# Changes to a nanobody against a ubiquitin Mut7-C domain-containing protein

The target is a bacterial ubiquitin Mut7-C domain-containing protein: MKLTVKCFATLMPLTPPGGSLEFHGTDVCDLLRQLSIPESEARIIFVNGIGVEKDALLHDGDRVGIFPPVGGG

The starting binder is a nanobody, numbered sequentially along its chain: QVQLQESGGGLVQAGGSLRLSCAASGNINSIIYMGWYRQAPGKEREFVAGIVREYIFYADSVKGRFTISRDNAKNTVYLQMNSLKPEDTAVYYCAADDLETFGEYWGQGTQVTVSS

Computed backbone of the complex, before any changes:
């Protein structure tokens, strides 16, 4: 499936080039694994503008926003 | 459409302070993220500080010196910059994102110049 992914704050450099990603998993945890982002470094997740937990399922065309832990950026 | 207007930039001596403002207008009800970025001559734009809901983030280079805040009644985000250094010299940009459509909105930028 294809996702649009944007990483924010100190994670900004980890955004996929062009913001687009061919995703080979099922949930947010799988996405973080594919991006090589440790779960401890991705605290706040939005899917299509809605805050989700890391076990949320992803679907083709989803827009995923990823933020680090608070305070550390 | 969302419009962002920065203000408060200027020339200041090292050790000084400035307060930047970013006022948002237009279809702002869906804006979830607002942040500050900066770009020095010959460098890429870099993250400075950001707010999403109640969560606040800072770049390591500005922690303890800069404070981001938001006034929801005015739809305005502020950046209080204290203990300014020459390396803080840049054009500072306000950005917003609704996190739903990934419609990025940027202000025109405000120049901050810190002299030694």
């Amino acid at each position: 499936m294809k996702l649009t992914v944007k990483c924010f704050a100190t994670l900004m450099p980890l955004t996929p080039p062009g913001g687009s990603l061919e995703f080979h998993g099922t949930d947010v945890c799988d996405l973080l694994r594919q991006l090589s982002i440790p779960e401890s470094e991705a605290r706040i997740i939005f899917v299509n503008g809605i805050g989700v937990e890391k076990d949320a399922l992803l679907h083709d065309g989803d827009r995923v926003g990823i933020f680090p832990p608070v305070g550390g950026g | 459409q969302v419009q962002l207007q920065e203000s408060g930039g200027g020339l200041v001596q090292a050790g000084g302070s400035l307060r930047l403002s970013c006022a948002a207008s237009g279809n702002i009800n869906s804006i979830i993220y607002m942040g500050w970025y900066r770009q020095a001559p010959g460098k890429e734009r870099e993250f400075v500080a950001g707010i999403v809901r109640e969560y606040i983030f800072y770049a390591d280079s500005v922690k303890g010196r800069f404070t981001i805040s938001r006034d929801n009644a005015k739809n305005t985000v502020y950046l209080q910059m204290n203990s300014l250094k020459p390396e803080d010299t840049a054009v500072y940009y306000c950005a917003a994102d609704d996190l739903e459509t990934f419609g990025e909105y940027w202000g025109q930028g405000t120049q901050v110049t810190v002299s030694s």

All structures and binding outcomes here are computed predictions, not measurements.

Candidate 1. The binder receives I56V in CDR2 and E100D in CDR3. I56 grazes target V70 and G71, while E100 rests against target N48. Relative to the starting design, the pair seems to leave predicted complex formation about unaffected. V56 makes a backbone-to-backbone hydrogen bond with G71, and D100 adds a salt bridge and a backbone hydrogen bond to target R63. Binder F102 loses target V5, which may offset these gains. Neither change is kept.

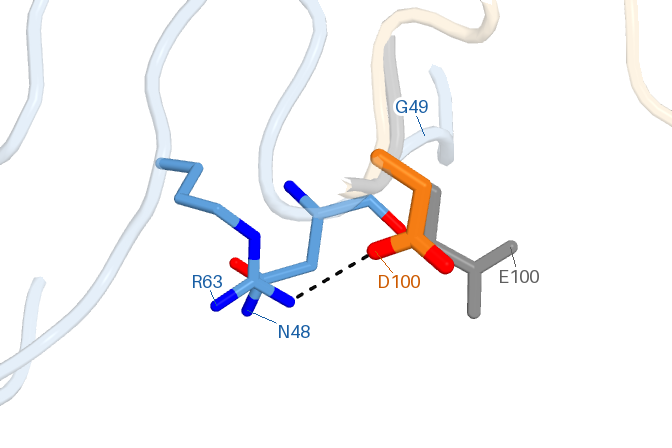
E100D beside target N48, G49 and R63, with the old side chain in gray, the new one in orange and target residues in blue. Here and below, any dashes link polar atoms that lie close in one sampled model; a bond that most other predictions lack is treated as absent in the text.

Candidate 2. F57W changes a CDR2 ring that lies against target A9, I44, F67, P68, P69 and V70. L99P changes a CDR3 leucine that touches target F8, F46 and F67 and shares a backbone hydrogen bond with G49. The bottom line is poorer predicted binding, so both are dropped. No reliable bound structure emerges. Tryptophan may be too bulky, or proline, which lacks an amide hydrogen, may disturb the backbone pairing.

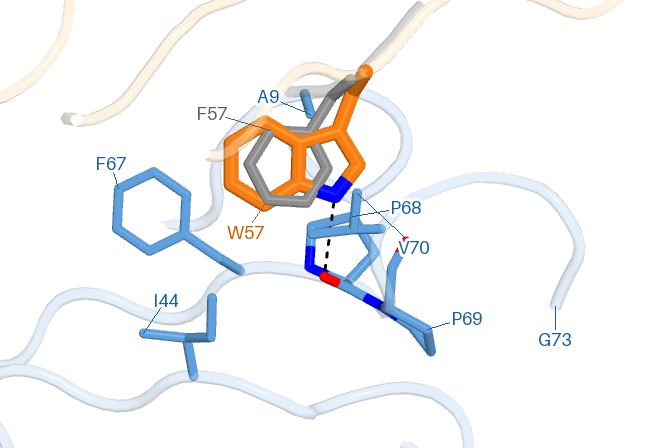
F57W with target A9, I44, F67 and P68 to V70.

Candidate 3. Y33S, in CDR1, is paired with I56V. Y33 meets the rings of target F8 and F67, and I56 brushes V70 and G71. The pair is expected to weaken the complex and is discarded. The binder's placement is uncertain, so contacts offer no explanation. Since I56V is tolerated in candidate 1, the lost ring is a suspect, though it is not tested alone.

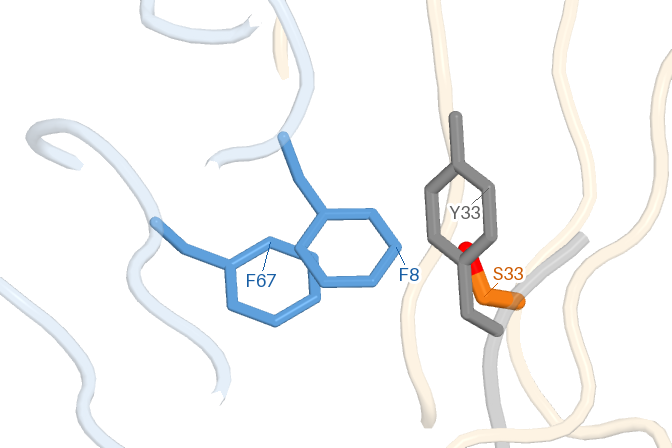
Y33S with target F8 and F67.

Candidate 4. L99Y and E100D alter neighboring binder residues, the leucine against target F8, F46 and F67 and the glutamate beside N48. Binding is expected to decrease relative to the best design so far, which stays. Y99 retains F8 and F46 and hydrogen-bonds to the backbone of target R63, but loses F67 and the backbone bond to G49. D100 only skims R63. The larger ring probably fits less well than leucine.

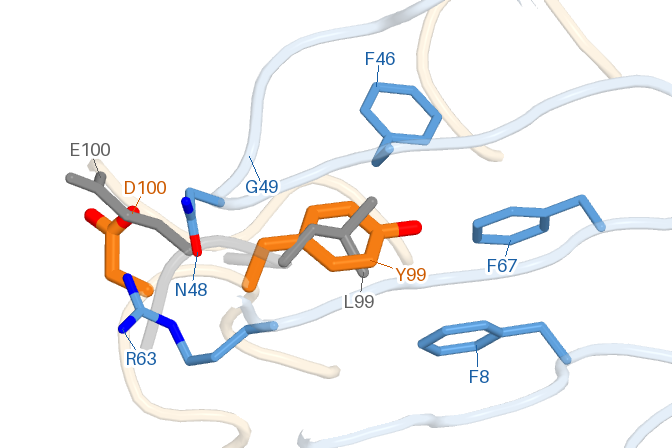
L99Y and E100D with target F8, F46, N48, G49, R63 and F67.

Candidate 5. Y55W and I56T both fall in CDR2, where Y55 covers target I44 and V70, and I56 lightly touches V70 and G71. The binder is predicted to end up binding better, and this becomes the best design so far. W55 covers the same nonpolar residues, plausibly burying more of their surface. T56 gains a backbone bond to G71, but so does V56 in candidate 1, without net benefit.

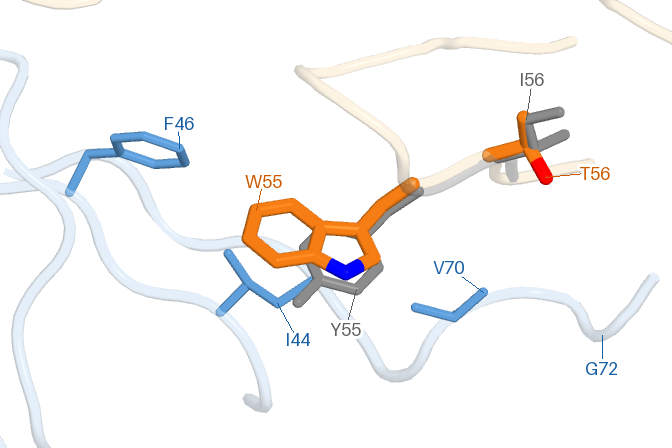
Y55W and I56T with target I44, F46, V70 and G72.

Candidate 6. The changes are I32M in CDR1 and F102L in CDR3. I32 now only grazes target F46 and G49, while F102 lies across target T4, K6 and R63 to G65. Of the two designs, the better predicted binder is the candidate, so both changes carry forward. M32 settles against F46, L102 trades G65 for V5, and binder framework residue F47 reaches target T10. Closer nonpolar contact may explain the gain, but neither change can claim it alone.

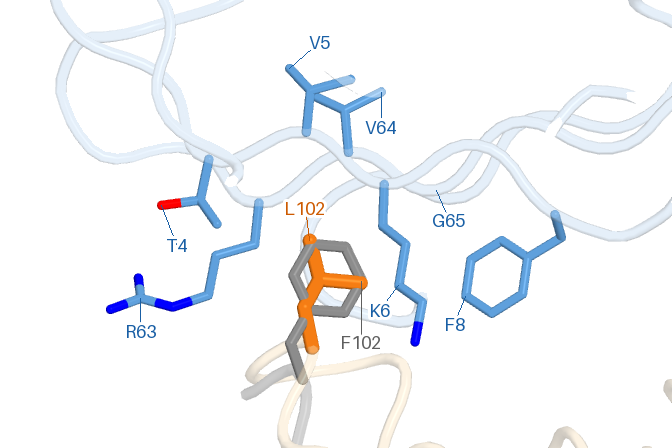
F102L with target T4 to K6, F8 and R63 to G65.

Candidate 7. M32L replaces the methionine against target F46, and F57S replaces the ring against target A9 and F67 to V70. The pair seems to strongly disfavor complex formation in the model and is dropped. No dependable pose is found. A small, polar serine would leave a broad hydrophobic patch uncovered, making it the likelier cause.

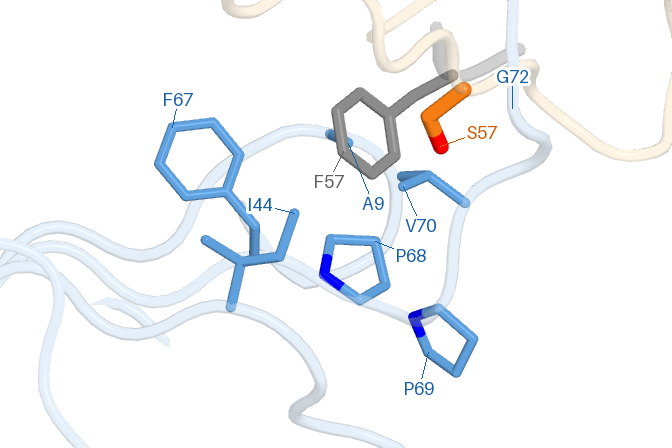
F57S with target A9, I44 and F67 to V70.

Candidate 8. Y33S returns, now with L102F. Y33 touches target F8 and F67, and L102 spans target T4 to K6, R63 and V64. The bottom line is essentially unaffected predicted binding, and neither is adopted. Both new residues retain these partners. Binder W55 gains target F46, while M32 loses it and binder F47 loses T10. The ring at 33 appears dispensable here, which leaves candidate 3 unexplained.

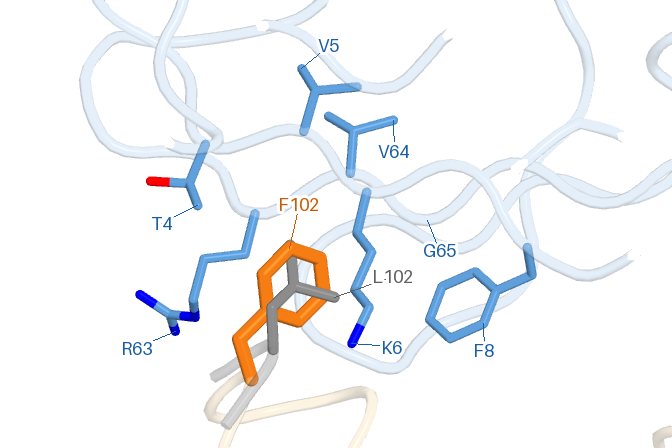
L102F with target T4 to K6, F8 and R63 to G65.

Candidate 9. N29G in CDR1 and G103T in CDR3 change residues with no lasting target contact. The pair is expected to strengthen the complex and joins the best design so far. Neither new residue engages the target steadily either. However, binder I31 now meets target F46 and G49, M32 leaves F46, and L102 reaches target F8. Adding or removing glycine alters backbone freedom, so the benefit may come from reshaped loops.

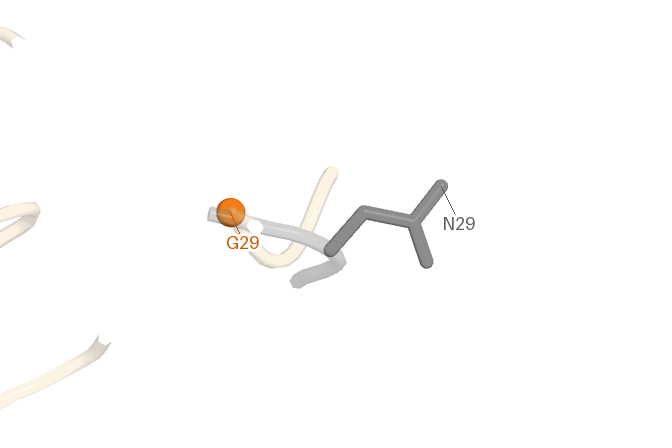
N29G, with no target residue near enough to draw.

Candidate 10. L99W and L102Y put aromatics in place of two CDR3 leucines. L99 sits against target F8, F46 and F67, and L102 against target T4 to K6, F8 and R63. Binding is expected to decrease sharply, and both are rejected. W99 bonds to the R63 backbone but loses F8 and the G49 backbone bond, while Y102 keeps only T4 and R63. Binder I31 and E100 also lose contacts, suggesting that the bulk displaces the loops.

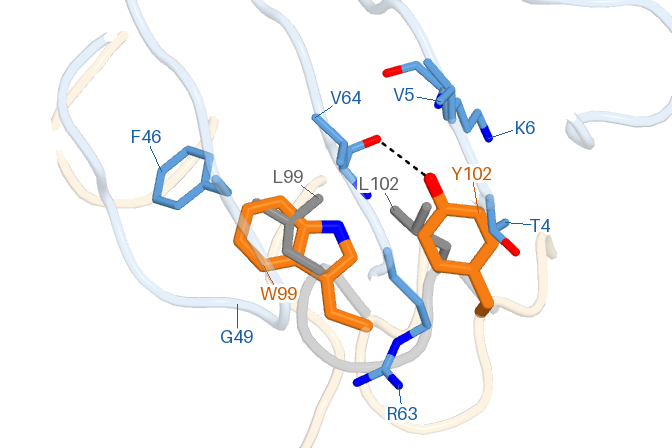
L102Y and L99W with target T4 to K6, F46, G49, R63 and V64.

Candidate 11. R53M changes a CDR2 arginine that skims target F46 and G49, and L102M changes the leucine over target T4 to K6, F8 and R63. The binder is predicted to end up binding worse, so neither stays. Binder M53 and M32 both reach F46, but I31 lets go. M102 gains target V64 while losing V5, K6 and F8, so the unbranched chain may fill this site less well.

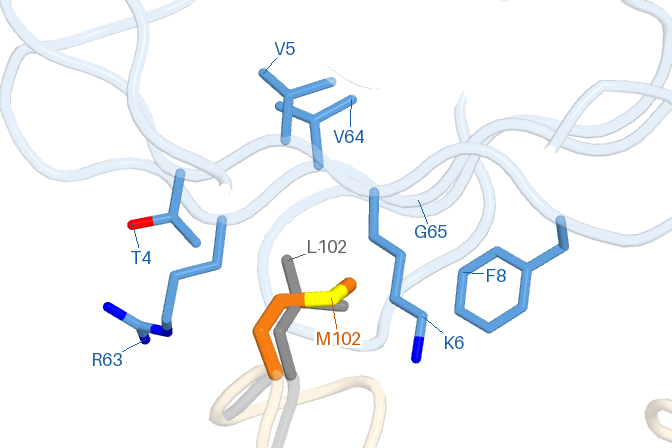
L102M with target T4 to K6, F8 and R63 to G65.

Candidate 12. F57L and L99F swap side-chain types between two binder sites, one facing target A9, I44 and F67 to V70, the other target F8, F46 and F67. Of the two designs, the better predicted binder by far is the best design so far, which remains. L57 retains only P68 and V70, and F99 loses F67 and the G49 backbone bond. Both sites stay hydrophobic, so shape evidently matters too.

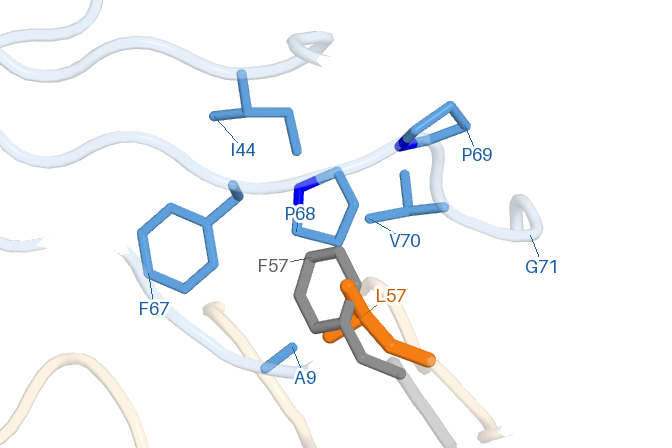
F57L with target A9, I44 and F67 to G71.

Candidate 13. L99D and E104D change the leucine among the target's phenylalanines and a CDR3 glutamate salt-bridged to target K6. The pair seems to heavily disfavor predicted complex formation and is discarded. D104 preserves its bridge. D99 forms one with target R63 but abandons F8, F46, F67 and the G49 bond. The new charge pair probably cannot repay the lost hydrophobic burial.

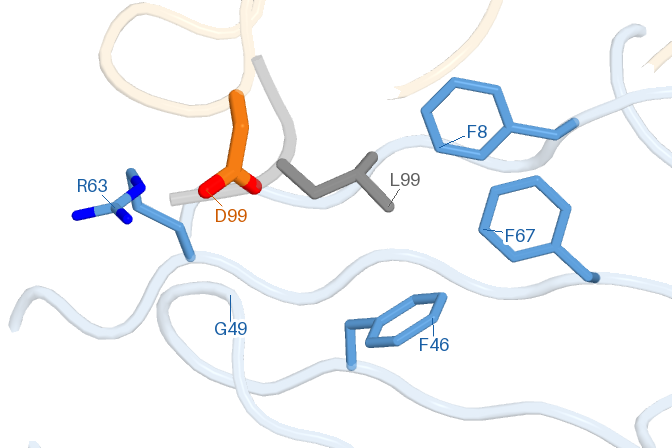
L99D with target F8, F46, G49, R63 and F67.

Candidate 14. Y33N and R53G replace the tyrosine against target F8 and F67 and the arginine near target F46 and G49. The bottom line is poorer predicted binding, and neither is kept. N33 retains both partners, G53 makes no steady contact, and binder D97 no longer rests against target K6. As serine can be tolerated at 33, lost ring size is an incomplete explanation, and glycine may loosen CDR2.

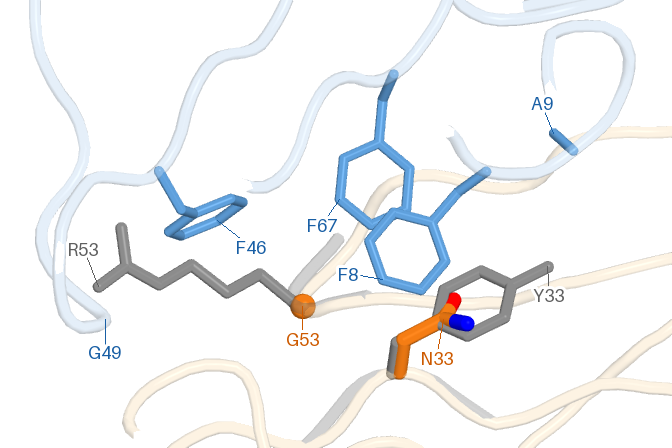
Y33N and R53G with target F8, A9, F46, G49 and F67.

Candidate 15. I31F enlarges the CDR1 residue against target F46 and G49, and T56N changes the residue backbone-bonded to target G71. The pair is expected to weaken the complex and is dropped. Both positions keep their contacts, but binder V52 loses F46, L99 loses its G49 bond, and E100 loses target N48. The new ring may crowd its neighbors.

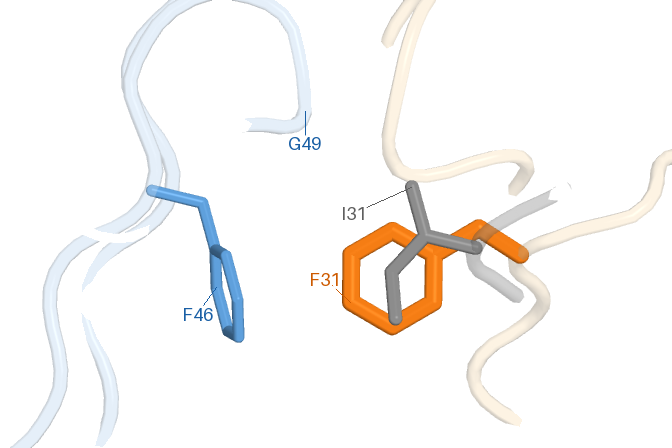
I31F with target F46 and G49.

Candidate 16. L99N accompanies T101W in CDR3. L99 contacts target F8, F46, F67 and G49, whereas T101 just brushes target R63. Binding is expected to decrease greatly, so the best design so far stands. N99 only grazes target N48 and G49, while W101 takes over the phenylalanines and reaches R63 to G65. Binder I31 and E100 lose their contacts. Covering the same patch from another position apparently does not replace L99.

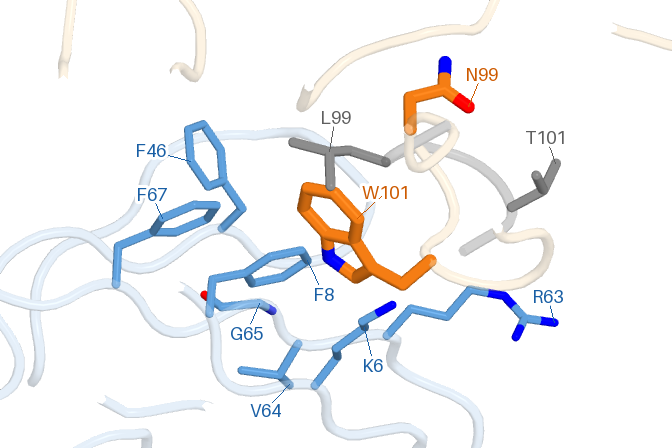
T101W and L99N with target K6, F8, F46, R63 to G65 and F67, the old binder laid onto the new pose.

Candidate 17. T56V and F57M alter the CDR2 residues that bond to target G71 and cover target A9, I44 and F67 to V70. The binder is predicted to end up binding much worse, and both are rejected. V56 loses the backbone bond, and M57 loses A9, I44 and P69. Valine makes that bond in candidate 1, so the missing ring is the more plausible cause.

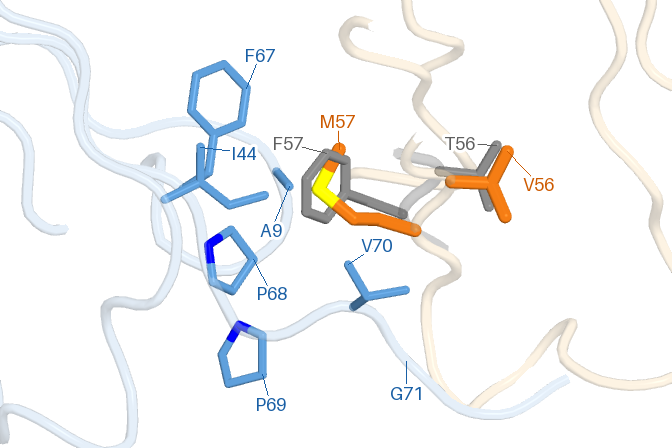
F57M and T56V with target A9, I44 and F67 to G71.

Candidate 18. M32K changes a residue now without steady target contact, and W55Y reverts the tryptophan against target I44, F46 and V70. Of the two designs, the better predicted binder is the best design so far, which is retained. K32 stays clear of the target, Y55 loses F46, and binder I31 loses target G49. With candidate 5, this suggests that the larger ring helps, although lysine may share the blame.

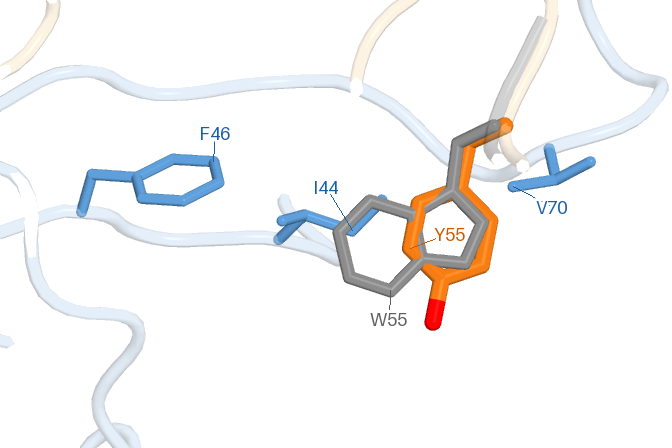
W55Y with target I44, F46 and V70.

Candidate 19. Y33F removes the hydroxyl from the ring against target F8 and F67, and F57V shrinks the residue over target A9, I44 and F67 to V70. The pair seems to strongly disfavor complex formation in the model and is dropped. F33 keeps its partners, but V57 holds only A9 and V70, and binder I31 detaches. Valine is probably too short to span the patch.

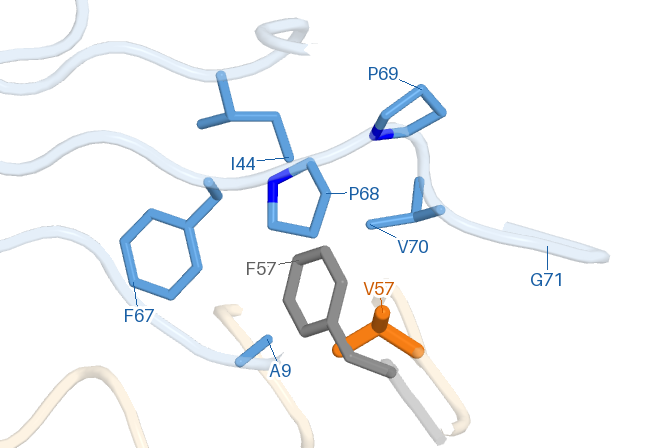
F57V with target A9, I44 and F67 to G71.

The best design overall is candidate 9, which carries N29G, I32M, Y55W, I56T, F102L and G103T. Its interface is modelled with confidence, and it is predicted to bind far better than the start.

Its sequence is: QVQLQESGGGLVQAGGSLRLSCAASGNIGSIMYMGWYRQAPGKEREFVAGIVREWTFYADSVKGRFTISRDNAKNTVYLQMNSLKPEDTAVYYCAADDLETLTEYWGQGTQVTVSS

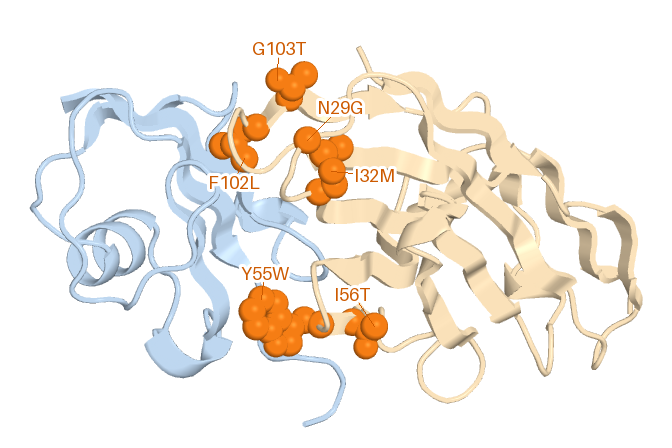
The final complex, with the target in pale blue, the binder in pale orange and side chains that differ from the start as orange spheres.

For this target, the predictions favor well-fitted hydrophobic side chains, above all binder F57 across target A9, I44 and F67 to V70, and binder L99 against target F8, F46 and F67, with its backbone bonded to G49. Every candidate replacing either fares worse, although each also carries a second change.

Around this core, they favor a large aromatic at binder position 55 over target I44, F46 and V70, isoleucine at 31 beside F46 and G49, and leucine, or perhaps phenylalanine, at 102 over T4 to K6. Binder Y33 and V52 add nonpolar contact, with position 33 appearing more tolerant. At the edges, binder D97 and E104 pair with target K6, and T56 bonds to the G71 backbone. Loop residues away from the target, such as the 29 and 103 pair, also deserve attention.

The predictions disfavor shrinking F57, placing aromatic, polar or charged residues at 99, and gaining bonds to target R63 at the expense of the hydrophobic core.